# Designing a nanobody against an Actinomycetes DNA-binding protein

The site on this Actinomycetes DNA-binding protein is a largely hydrophobic stretch of helix and loop, mixed with serine, threonine and a few charged side chains. The chemical problem is to cover the nonpolar surface without leaving polar groups cut off from water or a partner. All structures and binding outcomes here are computed, not measured.

Target sequence: MDPLLTVEEAADLLHTSVRFVRRLIAERRVEFVKVGRHVRITESALIAFVLAGTVAPITIPKQRRAA

Starting nanobody (VHH): QVQLVESGGGSVQAGGSLRLSCAASGNIRSVKLFGWFRQAPGKEREGVAALGIRRSFTYYADSVKGRFTVSLDNAKNTVYLQMNSLKPEDTALYYCAAMKRLLVISSDGQDPGRYWGQGTQVTVSA

This is the structural model for those sequences.
Amino acid sequence: MDPLLTVEEAADLLHTSVRFVRRLIAERRVEFVKVGRHVRITESALIAFVLAGTVAPITIPKQRRAA
Amino acid sequence: QVQLVESGGGSVQAGGSLRLSCAASGNIRSVKLFGWFRQAPGKEREGVAALGIRRSFTYYADSVKGRFTVSLDNAKNTVYLQMNSLKPEDTALYYCAAMKRLLVISSDGQDPGRYWGQGTQVTVSA
Repeated sequence: MDPLLTVEEAADLLHTSVRFVRRLIAERRVEFVKVGRHVRITESALIAFVLAGTVAPITIPKQRRAA
Repeated sequence: QVQLVESGGGSVQAGGSLRLSCAASGNIRSVKLFGWFRQAPGKEREGVAALGIRRSFTYYADSVKGRFTVSLDNAKNTVYLQMNSLKPEDTALYYCAAMKRLLVISSDGQDPGRYWGQGTQVTVSA
């Protein structure tokens, strides 16, 4: 089961503002569903967004291989 | 300062199983999420599984759902990735990551909230 989060719960999980999460939704950078008039985000969608952001060039240590 | 040491990689035939381990040490108290990533030759690194520490949630990429399981042994501070029903497409270098922050906030050249292991190779033969 993939839990549904409110925008507030998603913001708390990310340790960020509700405004930031609403922007992600508006820009379609995170998958969401509607339950009636309310927007909900699955935990999977939120974590997929987090993991996708981890591959950005300046957010990942370049090489942590044995040197 | 979080150190991650992966192990358990190797070669296996399609349909087989492997269990990867990621032993975490150092200042791990504030880690919020452990993630497993993989990178196949010629492809970008992708997240395959993750485990949240305080909320006990798990994440799986669609390509591995039902086949992979992430878990944590708190006593050993070790994160596992159980990989069942392996396919040649799962061949990749697998990395463990620890995240003290889920979002990248700064572009000052580093993200001190993200820590990586060295990677362990998984090779699945047809």

Numbering is sequential along each chain and follows no antibody scheme. In the starting model, the binder's CDR2 lies along the target helix spanning E43 to L51, CDR3 reaches target L13, L14, T16, F20, V50 and T54, and framework residues cover target L51, T54 and V55. Each variant makes replacements in the current lead, the best binder so far, and is compared with it.

## V104I

Once V104I is in the sequence, predicted affinity is about unchanged. In CDR3, valine only grazes target G53, and the slightly larger isoleucine finds no lasting partner. The pose shifts, and binder R45 loses its contact with target V55. The starting design remains the current lead.

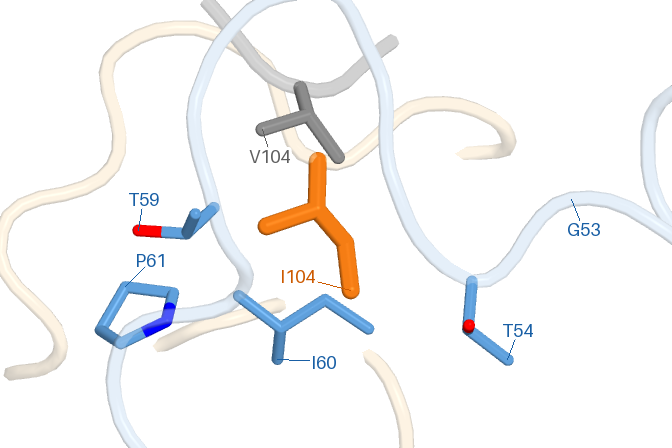
V104I near target G53, T54 and I60, with the old side chain gray, the new one orange and target residues blue. These views use one predicted model apiece and draw its polar contacts as dashes; some don't hold up in repeat predictions, and the text doesn't count them.

## R54E and S106D

Binding after R54E and S106D is predicted to improve. Neither position, in CDR2 and CDR3 respectively, touches the target consistently before or after, so direct contacts do not explain the gain. The binder becomes more negative and its pose shifts, either of which might matter. Both replacements are carried forward.

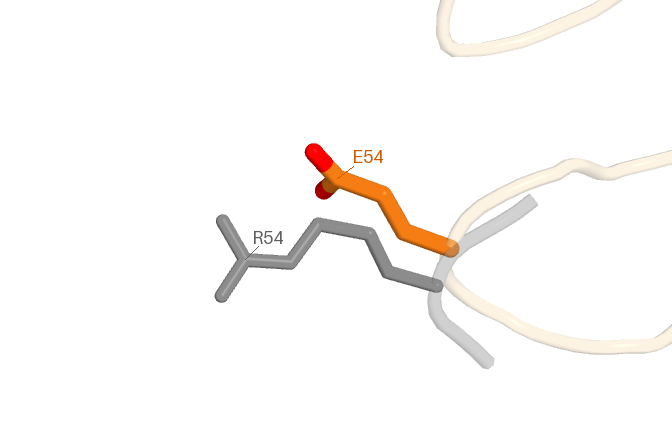
R54E, with no target residue close enough to be drawn.

## F57V, Y59R and L102N

In silico, F57V, Y59R and L102N should lower affinity sharply. In the current lead, F57 rests on target E43 and I47, Y59 on target S44, I47, A48 and L51, and L102 on target L13, L14 and V50. The variant cannot be placed reliably, plausibly because it gives up two aromatic rings and brings polar groups to nonpolar surface. It is dropped.

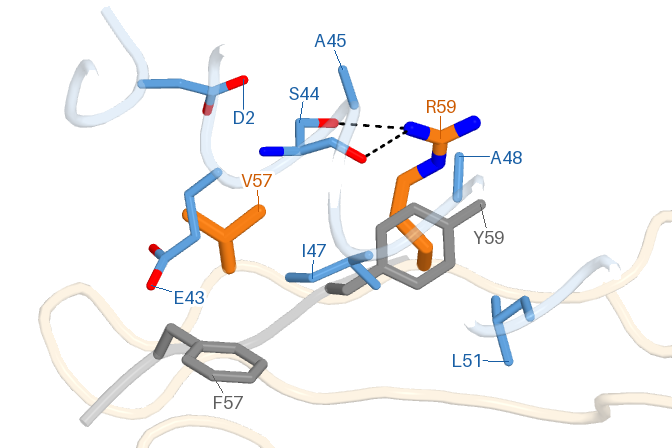
Y59R and F57V beside target E43, S44, I47, A48 and L51.

## L33F, F57N and M99I

For L33F, F57N and M99I, the predicted binding verdict is strongly unfavorable, and none is kept. Beforehand, L33 in CDR1 brushes target I47 and L51, F57 covers target E43 and I47, and M99 in CDR3 meets target T54. No dependable complex emerges afterward, and the effects of added bulk, polarity and branching cannot be separated here.

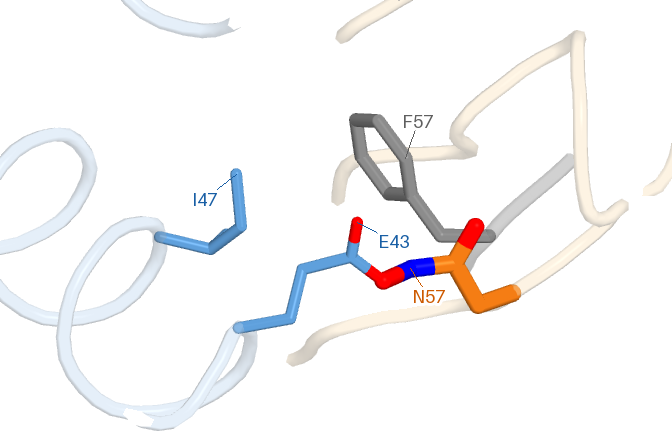
F57N beside target E43 and I47.

## F57R, L102M and L103V

Judged against the current lead, F57R, L102M and L103V confer greatly diminished predicted binding. They put a charge beside target E43 and I47 and reshape both CDR3 leucines, including L103, which lies against target L14, T16 and F20. Poorer hydrophobic fit is a possible cause, but the new contacts are uncertain. The variant is set aside.

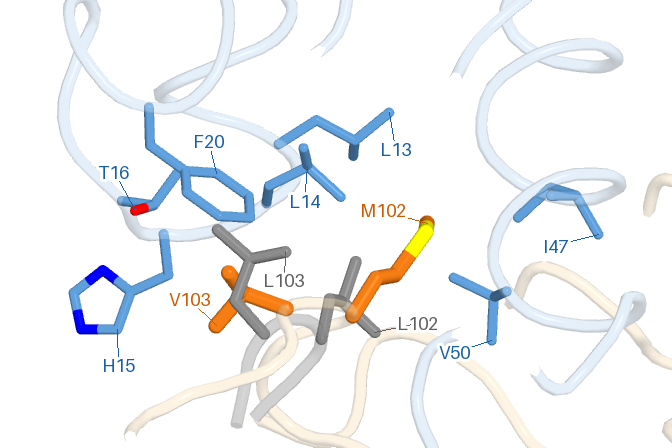
L103V and L102M near target L13, L14, T16, F20 and V50.

## L33F

Once L33F alone is in the sequence, affinity is expected to be far lower. Leucine only skims target I47 and L51, yet with phenylalanine the model finds no convincing arrangement. A light contact need not mean spare room, and the rigid ring may crowd the interface. This replacement could by itself account for the earlier loss alongside F57N and M99I. Leucine stays.

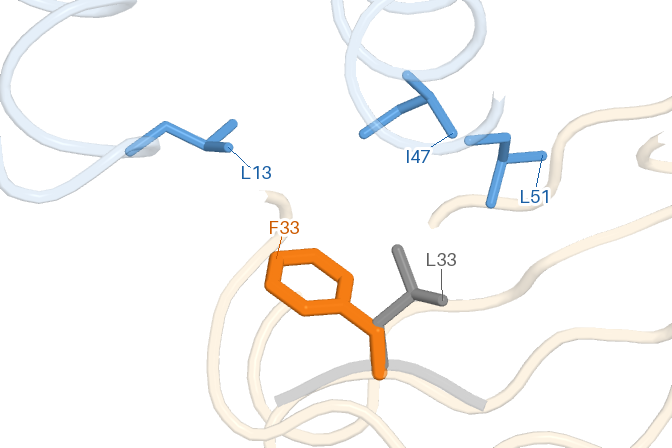
L33F laid onto the earlier design's pose, with target L13, I47 and L51.

## L103A

Binding after L103A is predicted to weaken. Alanine's methyl group is probably too short to span target L14, T16 and F20 as leucine does, though the variant's placement is too uncertain to confirm it. This single replacement suggests that the surface leucine buries is useful, and the current lead stands.

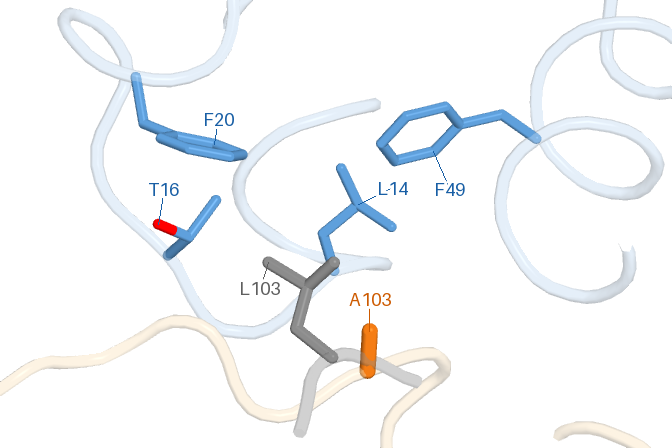
L103A near target L14, T16, F20 and F49.

## A50P and Y59V

In silico, A50P and Y59V should lower affinity greatly, and neither is retained. In CDR2, A50 sits against target L51 while Y59 stretches along the same target helix. The variant has no trustworthy pose. Proline may distort the binder's backbone, and valine lacks tyrosine's reach, so either could be responsible.

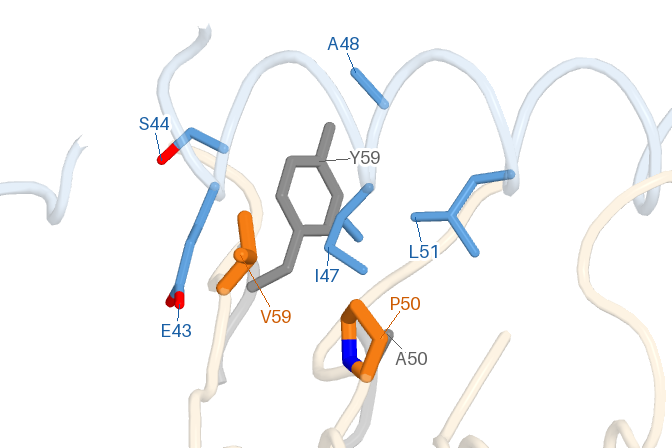
Y59V and A50P beside target S44, I47, A48 and L51.

## L103R

For L103R, the computed binding verdict is strongly unfavorable. Leucine's fit against target L14, T16 and F20 gives way to an unresolved complex. The loss exceeds that with alanine, suggesting that a charge in this mostly nonpolar patch costs more than underfilling it. Leucine is kept.

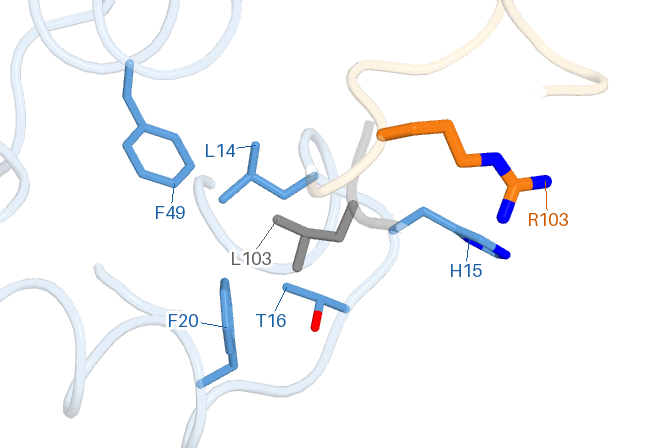
L103R near target L14, H15, T16, F20 and F49.

## K32S, F57L and Y59R

Against the current lead, K32S, F57L and Y59R give much weaker modelled binding and are discarded. K32 in CDR1 has only glancing contact with target H15, whereas the two rings cover the helix around target I47. The new geometry is unreliable. Every variant lacking binder Y59 fares badly, which hints that its broad ring matters, although it is never replaced alone.

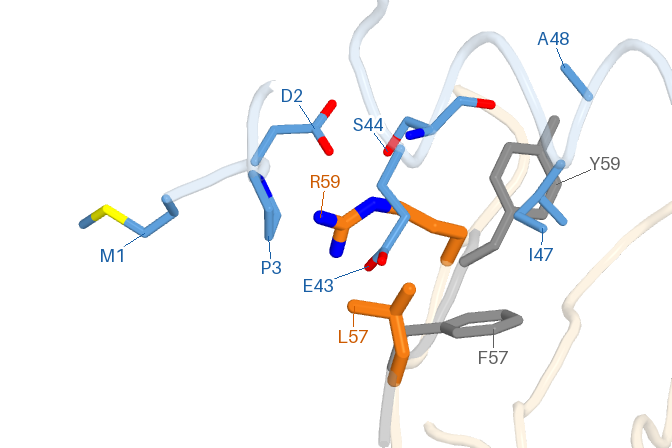
Y59R and F57L laid onto the earlier design's pose, with target E43, S44, I47 and A48.

## R55L, F57L and L103V

With R55L, F57L and L103V in the sequence, predicted affinity is lower. Each position keeps its partners: 55 meets target L13, 57 meets target E43 and I47, and 103 meets target L14, T16 and F20. The contacts therefore leave the loss unexplained, though the smaller side chains may bury less surface. The current lead is unchanged.

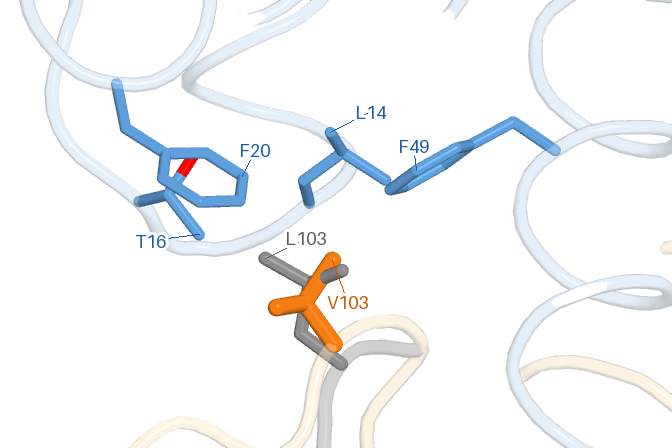
L103V near target L14, T16, F20 and F49.

## M99F and R114H

Binding after M99F and R114H is expected to decline, and the pair is not adopted. Both CDR3 residues originally touch target T54, M99 firmly and R114 faintly. Rings may fit there less easily than flexible chains, but the variant yields no reliable structure, and neither replacement can be singled out.

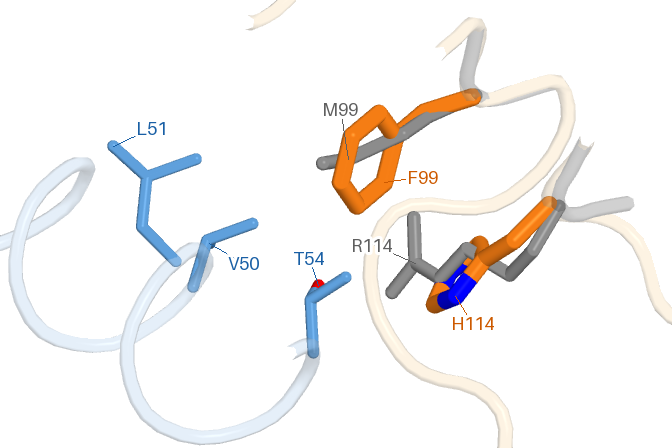
M99F and R114H laid onto the earlier design's pose, with target V50, L51 and T54.

## L102I

In silico, L102I should lower affinity steeply. Leucine nestles among target L13, L14 and V50, while the isoleucine variant has no well-defined placement. The two are isomers of similar hydrophobicity, so shape is the likely cause: branching next to the backbone may disturb the packing or the CDR3 loop. Leucine remains.

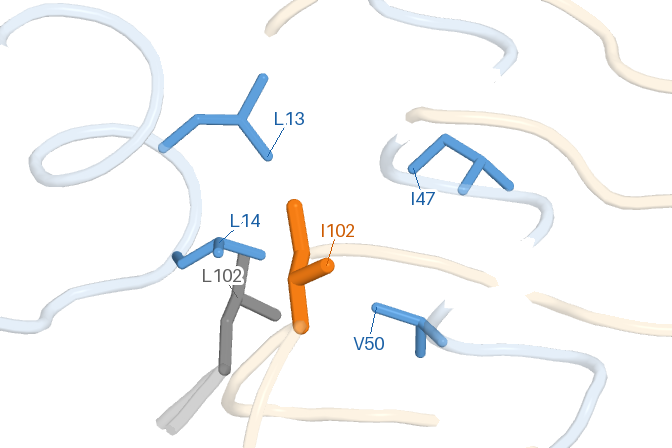
L102I among target L13, L14, I47 and V50.

## M99L

For M99L, the predicted binding verdict is favorable. Leucine contacts target T54 as methionine does, but the pose moves. Binder L103 now reaches target F49, V104 meets target P57, and I105 meets target I60, while binder L102 loses target L14. The benefit seems indirect, with the shorter side chain letting more of CDR3 settle onto the target. This variant becomes the current lead.

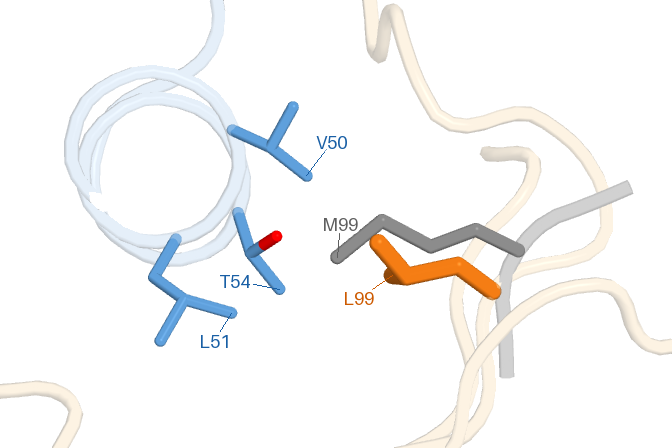
M99L beside target V50, L51 and T54.

## G52L, F57S and R114H

Judged against the current lead, G52L, F57S and R114H confer improved predicted binding, and all are carried forward. In CDR2, L52 covers target I47, where glycine has no steady partner. Position 57 trades its contact with target I47 for a serine hydrogen bond to target E43, and binder R55 gains a salt bridge to that glutamate. Leucine may take over the ring's nonpolar role, freeing position 57 for polar pairing.

There are costs. R114 hydrogen-bonds to the backbone of target T54 and lies against target T54 and P57, whereas H114 only grazes T54. Binder L99 loses target T54, and binder D106 loses its contact with target P57 and its backbone hydrogen bond to target I58. The net gain cannot be assigned to any one replacement.

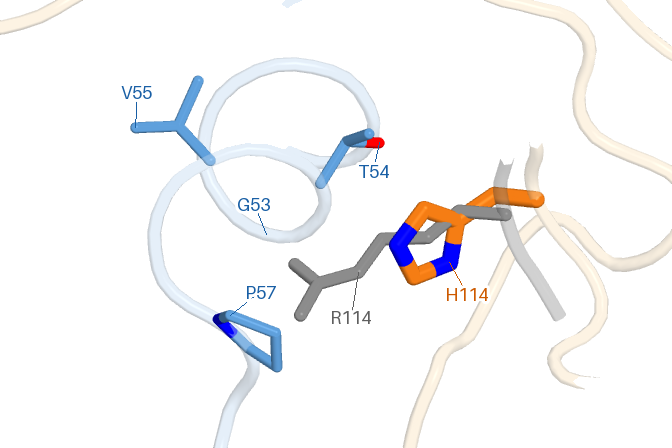
R114H near target G53, T54, V55 and P57.

## R55L, L102Y and L103I

Once R55L, L102Y and L103I are in place, computed affinity is far lower. L55 keeps target L13 but forfeits the salt bridge to target E43. I103 holds target L14 and F20 but loses T16 and F49. Y102 adds target L13 and H15, and binder K32 and L33 gain target H15 and L51 respectively. These additions apparently fail to offset the losses, and the variant is dropped.

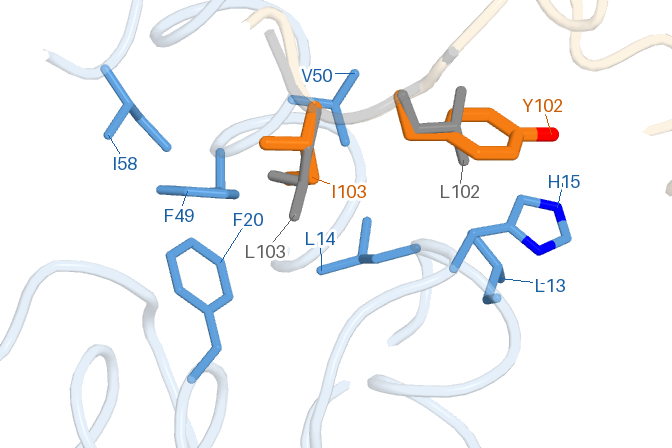
L103I and L102Y among target L13, L14, H15, F20, F49 and V50.

## V104I in the current lead

Predicted binding after V104I is again about unchanged. Valine brushes target P57 and I58, while isoleucine settles against the proline and forms a backbone-to-backbone hydrogen bond with target I58. Binder L99 also regains target T54. The added contacts bring no clear benefit, so valine stays.

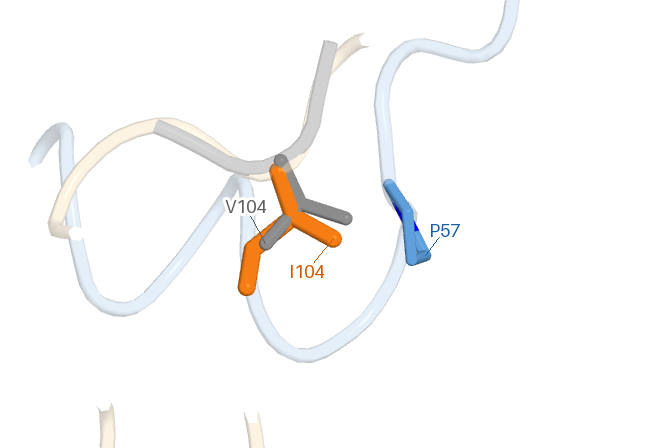
V104I beside target P57.

## L33F and S107P

In silico, L33F and S107P should lower affinity severely, and neither is kept. F33 presses against target I47, V50 and L51, which leucine only skims, but the pose shifts and binder I105 loses target I60. Position 107 in CDR3 has no stable contact either way. As with L33F alone, the ring may displace the binder, though proline could also constrain the loop.

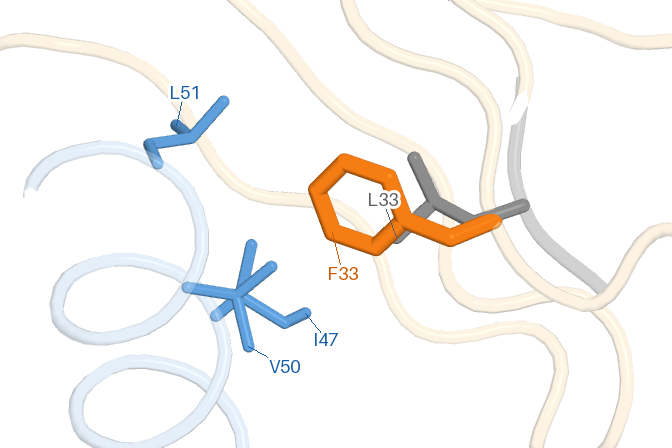
L33F beside target I47, V50 and L51.

## The design with G52L, R54E, F57S, M99L, S106D and R114H

The best design overall carries these six replacements. It is predicted to bind far better than the starting nanobody, with moderate confidence in the modelled interface.

Final sequence: QVQLVESGGGSVQAGGSLRLSCAASGNIRSVKLFGWFRQAPGKEREGVAALLIERSSTYYADSVKGRFTVSLDNAKNTVYLQMNSLKPEDTALYYCAALKRLLVIDSDGQDPGHYWGQGTQVTVSA

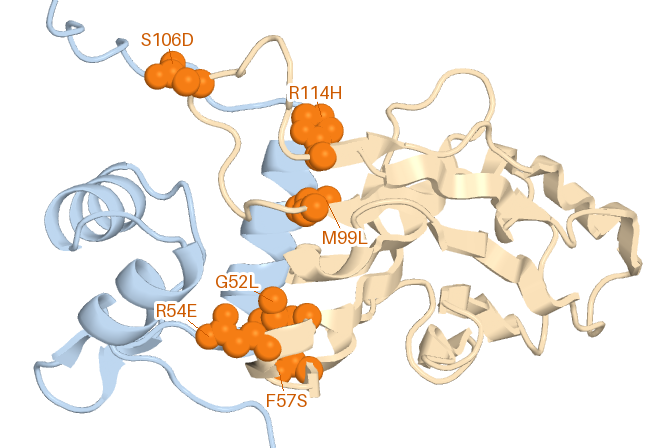
The whole final complex, with the target pale blue, the binder pale orange and side chains that differ from the start as orange spheres.

## What this target wants from a binder

The predictions favor a closely fitted hydrophobic interface with polar partners for target E43. In CDR3, that means leucine at 102 against target L14 and V50, and leucine at 103 against target L14, T16, F20 and F49. Leucine is also preferred to methionine at 99, apparently through a pose that brings binder I105 onto target I60.

In CDR2, the favored combination places L52 on target I47, with a small hydrogen-bonding side chain at 57 and arginine at 55 engaging target E43. The evidence for these, as for the aromatic Y59 and small A50 against target L51, comes from grouped replacements. Framework F37, R45 and W116 together cover target L51, T54 and V55, but are never varied. The acidic binder pair E54 and D106 is favored without lasting contacts in the final model.

The predictions argue against phenylalanine at binder position 33, isoleucine at 102, and alanine or arginine at 103, and less directly against giving up binder Y59. At this site, side-chain shape appears to matter more than simply adding contacts.